# Side-chain changes in a minibinder against a Proteus AraC-family regulator

The target was an AraC-family transcriptional regulator from Proteus, possibly a single domain of it.

Target sequence: MNTIQCGENTKQDCVIQKLSYFYPQYQILENNQKALYIIRNNALVLQNCTNTITINKDQIIFLQQGNYTIKTLGNEPCETIYIPLSDDFLRNFMSKNSDILSNIDREENFSSAFICFEDSPLIHFCSNGFDYLSSQNCPDTFTQLRIEEMLILLLSSEQGANLMALLRQLSHRQVDRFENIYGKKPSKKLEAKTVCSRVWYGSHHI

Starting binder sequence: MSEEERRREIRRLSREVLESEDKEEVYSLLQKLLEAALGNPFEEILFEAFDDVGGDNFLEKAKEIIRKVLEKLDEEEQ

Folding the sequences together gives this model.
Amino acid sequence: MNTIQCGENTKQDCVIQKLSYFYPQYQILENNQKALYIIRNNALVLQNCTNTITINKDQIIFLQQGNYTIKTLGNEPCETIYIPLSDDFLRNFMSKNSDILSNIDREENFSSAFICFEDSPLIHFCSNGFDYLSSQNCPDTFTQLRIEEMLILLLSSEQGANLMALLRQLSHRQVDRFENIYGKKPSKKLEAKTVCSRVWYGSHHI
Amino acid sequence: MSEEERRREIRRLSREVLESEDKEEVYSLLQKLLEAALGNPFEEILFEAFDDVGGDNFLEKAKEIIRKVLEKLDEEEQ
């Protein structure tokens, strides 16, 4: 068993990756980047210090940085689509879409490290598009628009108020940090140990 | 790290679990224990503690599991 690290393989915002997890027993997941995970096959158990949740096929998780524990259920790999979301990308998204987002209420006291979203027809259709994008040589602008479309759909969903609460913390934190042109901010790059997201056969078969 | 150093580390972390009343600290210590126990029989015992994460009895059950780890360490030193 090895610690699984995510968010270290790239600093680019428009990189969508397919990941395959097969961990029949608990493994540590170090998530170094805010991200969306779309469950395409099978199911995962995900934990932090206060919560344990099972994430099923076609559900989507917004996961903040942190240390988690995961395991796969059953004897089949869990296939996911991983979409890293930098703070700068999310801030720009919020700014570009402020008119649309002004109509979305936020949950005033939400503080969870992750949010699980249920599937719906529009979300499902958008999720299927990511299977293409992960394997195609598409312009970054096109990929960015599809990611933003997903974010708007998630914000409009039943859990959207919780997501809005987390995203507004990014705007508040930016102001509090005294950024001038170049605040020293957590460009998250951590270390070069990135293997879990690139070596999906290794995590797929023992 | 040598096997003796590893066992010493597992024992040290186990004692910290028993002394803590903080769920976040205990969860973090259990993660460190799982890394230290990689490939050892203690690993299977530790998995049981993670089944209770998020539950009301997590601290009590985690400490019970850790006492089993310490017992197994004592047995292997014989």

All structures and binding outcomes described here were computed, and none was measured experimentally.

## Trial 1: p.Leu34Phe

With p.Leu34Phe, predicted affinity fell sharply relative to the parent sequence (the best design so far). Leu34, in the binder's second helix, had only grazed target Tyr26. The variant could not be placed reliably on the target, so whether the larger ring crowded the interface remained unclear.

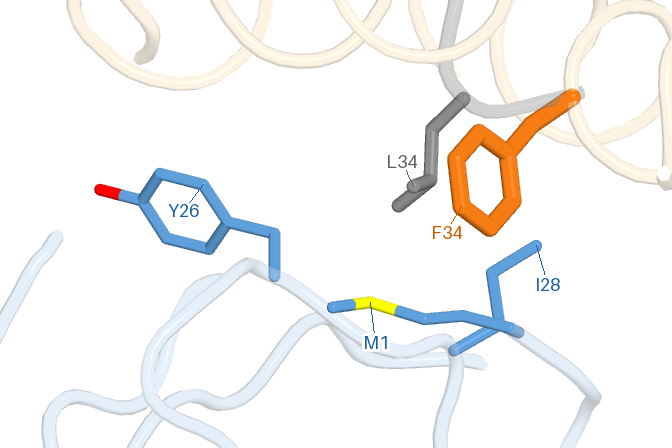
The p.Leu34Phe site, with the old side chain in gray, the new one in orange, and target Met1, Tyr26 and Ile28 in blue. The close-ups each come from a single predicted structure, whose polar contacts are dashed; some don't hold up in repeat predictions, and the text doesn't count them.

## Trial 2: p.Val53Ile

The change p.Val53Ile weakened predicted binding. Val53, in a binder loop, rested against target Gln47 and hydrogen-bonded through its backbone to target Thr52. Isoleucine preserved this arrangement and also reached target Cys49, so the contacts did not account for the loss.

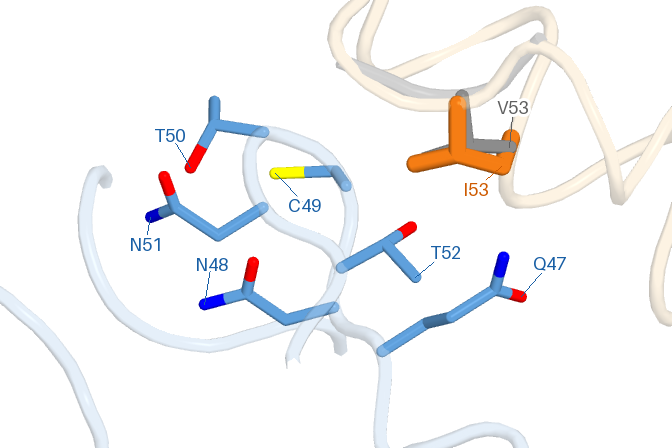
The p.Val53Ile site with target Gln47 through Thr52, the old binder overlaid on the new pose.

## Trial 3: p.Asp51Glu

The predicted effect of p.Asp51Glu was essentially neutral, and the change was not adopted. Asp51, in the binder's third helix, formed a hydrogen bond with target Tyr26. The longer glutamate kept that bond, lay against Tyr26 and added a salt bridge to target Lys71. The cost of ordering a more flexible side chain may have offset these gains.

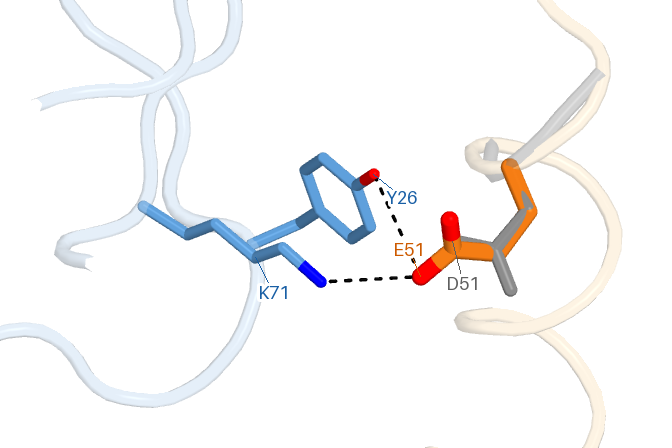
The p.Asp51Glu site with target Tyr26 and Lys71, the old binder overlaid on the new pose.

## Trial 4: p.Gln31Asp

Predicted binding was much weaker with p.Gln31Asp. From the binder's second helix, Gln31 had leaned on target Ile28 and hydrogen-bonded to the backbone of target Tyr68. The variant had no dependable binding geometry. Aspartate is shorter, charged and unable to donate a side-chain hydrogen bond, so it probably could not replace the amide.

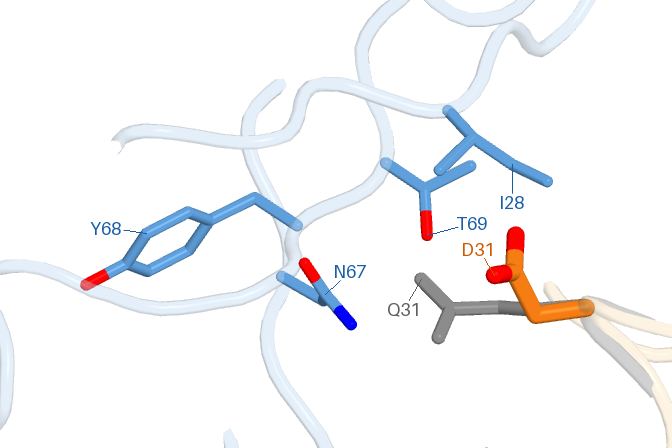
The p.Gln31Asp variant overlaid on the earlier pose, with target Ile28, Asn67, Tyr68 and Thr69.

## Trial 5: p.Tyr27Phe

Predicted affinity rose with p.Tyr27Phe, and this variant became the parent sequence. Tyr27, in the binder's second helix, had lain against target Asn48 and Cys49 while hydrogen-bonding to Thr69 and to the backbones of Gln47 and Thr69. Phenylalanine gave up those bonds and nestled against Gln47, Asn48 and Cys49, while binder Gln31 gained contact with Thr69. The ring seemed to be what mattered, and the hydroxyl's bonds may not have repaid the cost of removing it from water.

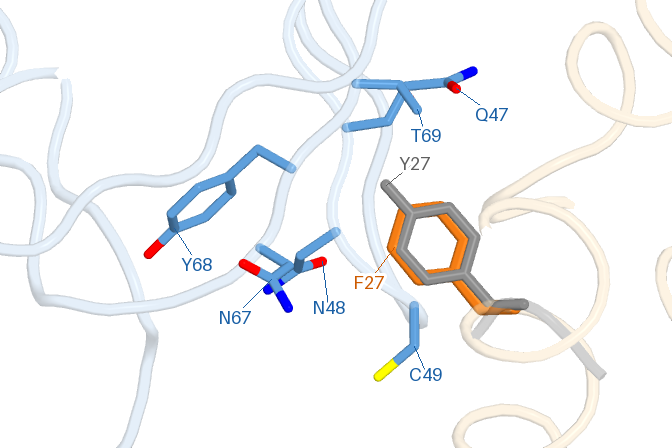
The p.Tyr27Phe site with target Gln47 through Cys49 and Asn67 through Thr69.

## Trial 6: p.Val53Thr

Introducing p.Val53Thr into the new parent sequence lowered predicted affinity. Threonine retained valine's contact with target Gln47 and its backbone bond to Thr52, and also touched Cys49. Although similar in shape, it replaces a methyl with a hydroxyl, which may have suited this spot less well. The contacts themselves showed no defect.

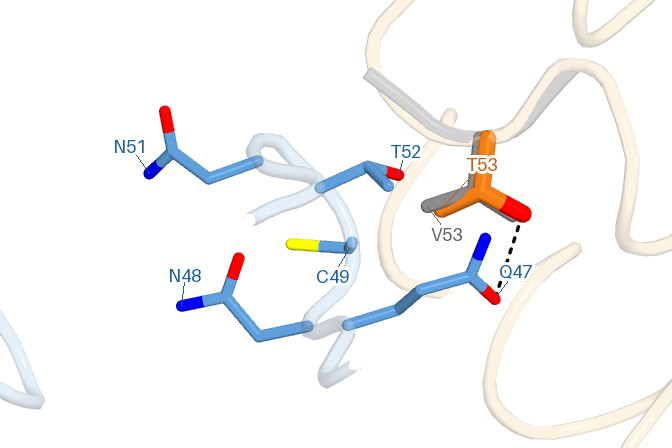
The p.Val53Thr site with target Gln47, Asn48, Cys49, Asn51 and Thr52.

## Trial 7: p.Phe27Arg

The change p.Phe27Arg had a strongly negative predicted effect. Phenylalanine had fitted against target Gln47, Asn48 and Cys49, whereas the arginine variant yielded no trustworthy placement. A flexible, charged chain was probably a poor substitute for a flat ring on this uncharged patch.

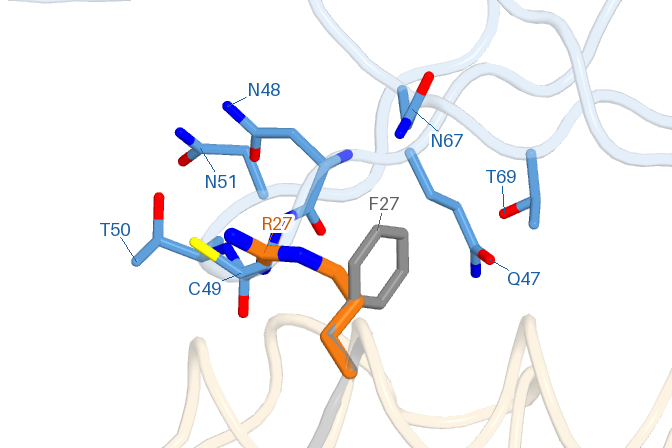
The p.Phe27Arg variant overlaid on the earlier pose, with target Gln47 through Asn51, Asn67 and Thr69.

## Trial 8: p.Val53Ile

Made this time alongside Phe27, p.Val53Ile reduced predicted affinity steeply. Like valine, isoleucine contacted target Gln47 and bonded through its backbone to Thr52. Elsewhere, binder Leu38 reached target Met1, but Phe27 lost its contact with Gln47. The extra bulk may have shifted the binder slightly, although the earlier isoleucine variant had also fared worse without such a loss.

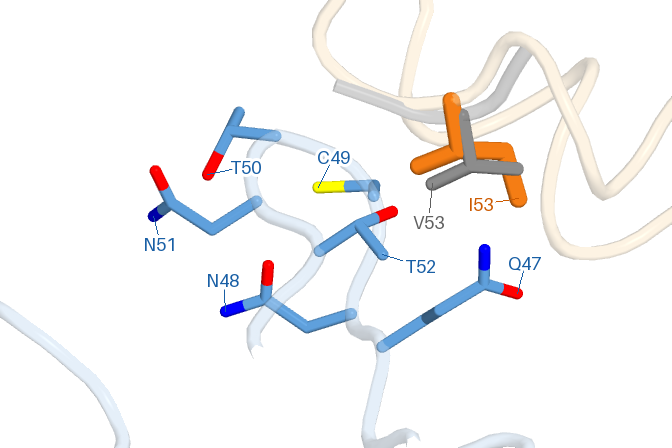
The p.Val53Ile site with target Gln47 through Thr52.

## Trial 9: p.Asp51Tyr

Predicted binding weakened with p.Asp51Tyr. The new ring lay against target Tyr26 but did not reproduce aspartate's hydrogen bond to it, and a new contact between binder Leu38 and target Met1 was insufficient compensation. Because glutamate had kept the bond and been tolerated, the position appeared to favor a carboxylate.

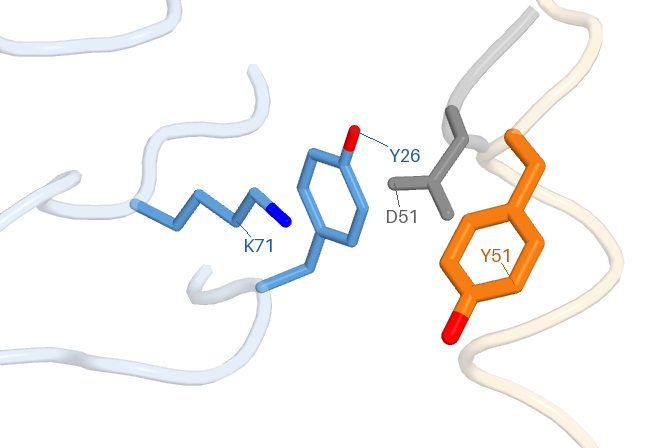
The p.Asp51Tyr site with target Tyr26 and Lys71.

## Trial 10: p.Glu35Trp

For p.Glu35Trp, the predicted effect was negative. In the parent sequence, Glu35 of the binder's second helix rested on target Ile28. Tryptophan, despite its size, only brushed that residue, suggesting that the rigid ring could not settle against the surface.

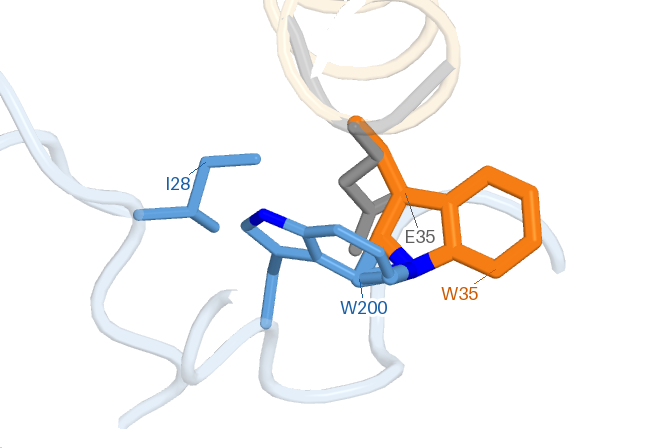
The p.Glu35Trp site with target Ile28 and Trp200, the old binder overlaid on the new pose.

## Trial 11: p.Phe47Leu

A fall in predicted affinity followed p.Phe47Leu. Phe47, in the binder's third helix, sat against target Gln25 and Tyr26, and leucine met the same residues. The identity of the partners therefore did not explain the result, though a broad aromatic face may have covered them better.

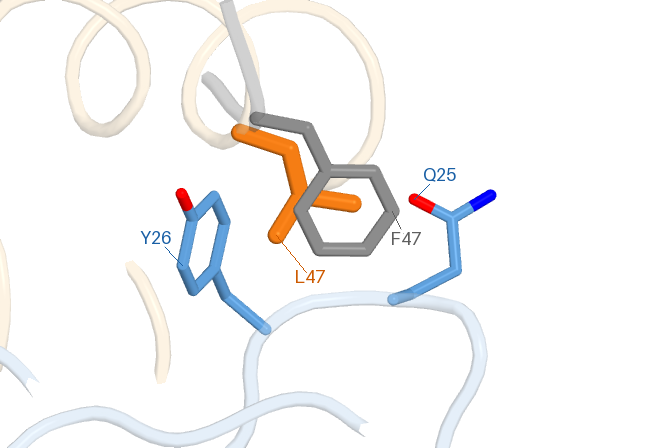
The p.Phe47Leu site with target Gln25 and Tyr26.

## Trial 12: p.Glu35Val

Predicted binding was about the same with p.Glu35Val, and the parent sequence was retained. Valine exchanged glutamate's firmer contact with target Ile28 for glancing ones with Asn2, Thr3 and Ile28. This suggested that the acidic side chain had contributed little overall.

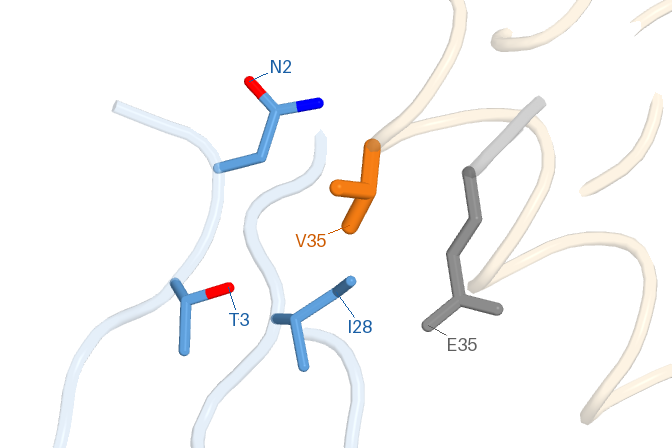
The p.Glu35Val site with target Asn2, Thr3 and Ile28.

## Trial 13: p.Glu35Arg

The change p.Glu35Arg strengthened predicted binding and was carried into the parent sequence. Arginine kept the contact with target Ile28 and extended to target Glu30, forming a salt bridge. In addition, binder Leu34 met Ile28, Leu38 met Met1, and Glu43 hydrogen-bonded to Asn2. A long chain with a positive tip plausibly suited a hydrophobic residue beside an acidic one, a pairing that glutamate, tryptophan and valine could not fully match.

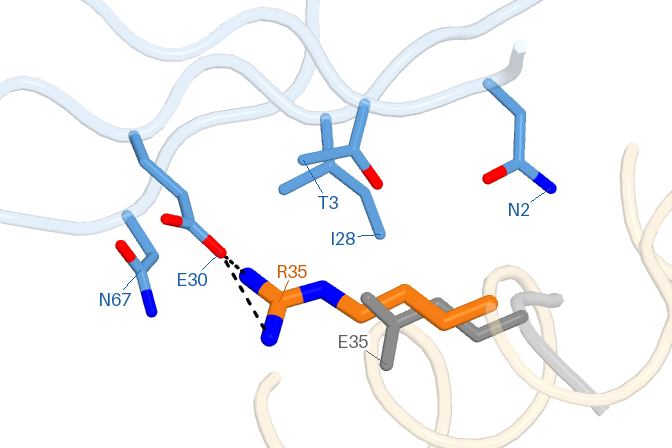
The p.Glu35Arg site with target Asn2, Thr3, Ile28, Glu30 and Asn67.

## Trial 14: p.Val53Tyr

With p.Val53Tyr, predicted affinity dropped greatly. Valine had sat against target Gln47 with its backbone bonded to Thr52, but the tyrosine variant could not be positioned with any certainty. Together with the isoleucine and threonine results, this suggested a site selective for both size and polarity.

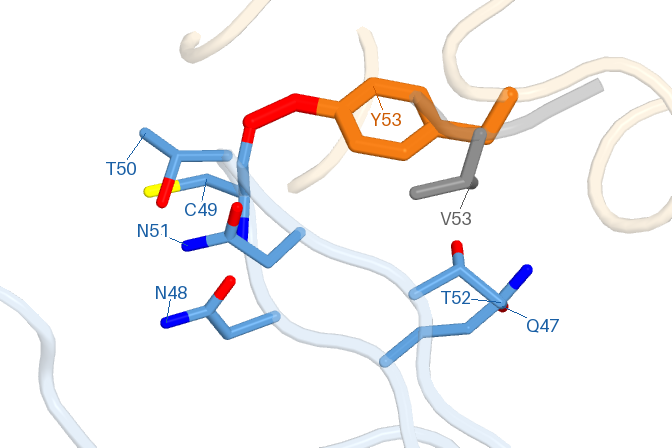
The p.Val53Tyr site with target Gln47 through Thr52.

## Trial 15: p.Phe50Leu

Predicted binding became far weaker with p.Phe50Leu. Phe50, in the binder's third helix, had spanned target Tyr26 and Thr69 while its backbone bonded to Gln47. Leucine kept the Tyr26 contact and the backbone bond but no longer reached Thr69, and binder Glu43 lost its bond to target Asn2. The full ring was probably needed to bridge this surface.

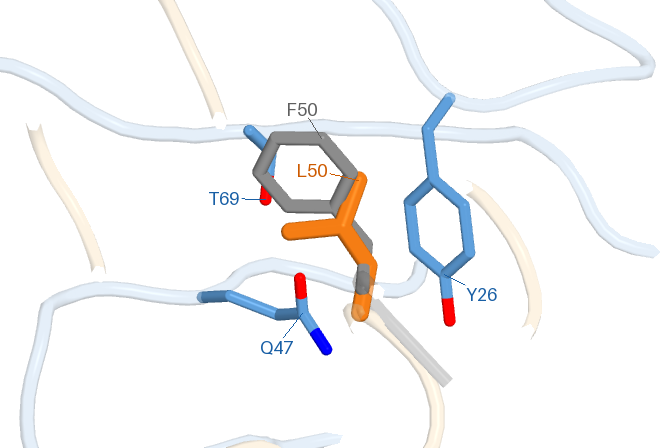
The p.Phe50Leu site with target Tyr26, Gln47 and Thr69.

## The resulting design and the target's preferences

The best design carried p.Tyr27Phe+p.Glu35Arg. It had a confidently modelled interface and stronger predicted binding than the starting binder.

Final binder sequence: MSEEERRREIRRLSREVLESEDKEEVFSLLQKLLRAALGNPFEEILFEAFDDVGGDNFLEKAKEIIRKVLEKLDEEEQ

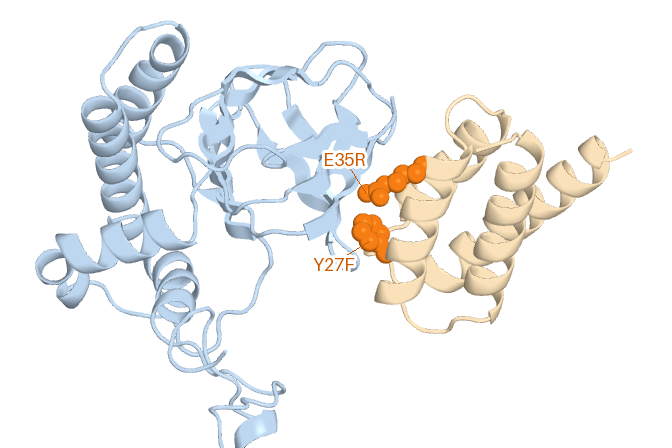
The final complex, with the target in pale blue, the binder in pale orange and the side chains that differ from the start as orange spheres.

The predictions favored phenylalanine at binder positions 27, 47 and 50, facing target Gln47 through Cys49, Gln25 and Tyr26, and Tyr26 and Thr69, respectively. Among polar positions, they favored glutamine at 31, which in the final model bonded to the backbones of target Asn67 and Tyr68, arginine at 35 opposite target Ile28 and Glu30, and either acidic residue at 51 for the bond to target Tyr26. Compact hydrophobic residues were preferred at 34 (leucine) and 53 (valine). Binder Glu24, Leu38 and Glu43 also met the target but were never varied.

The predictions disfavored bulky rings at binder positions 34, 35, 51 and 53, leucine at 47 or 50, arginine at 27 and aspartate at 31. At position 53, even the conservative replacements isoleucine and threonine lowered predicted affinity.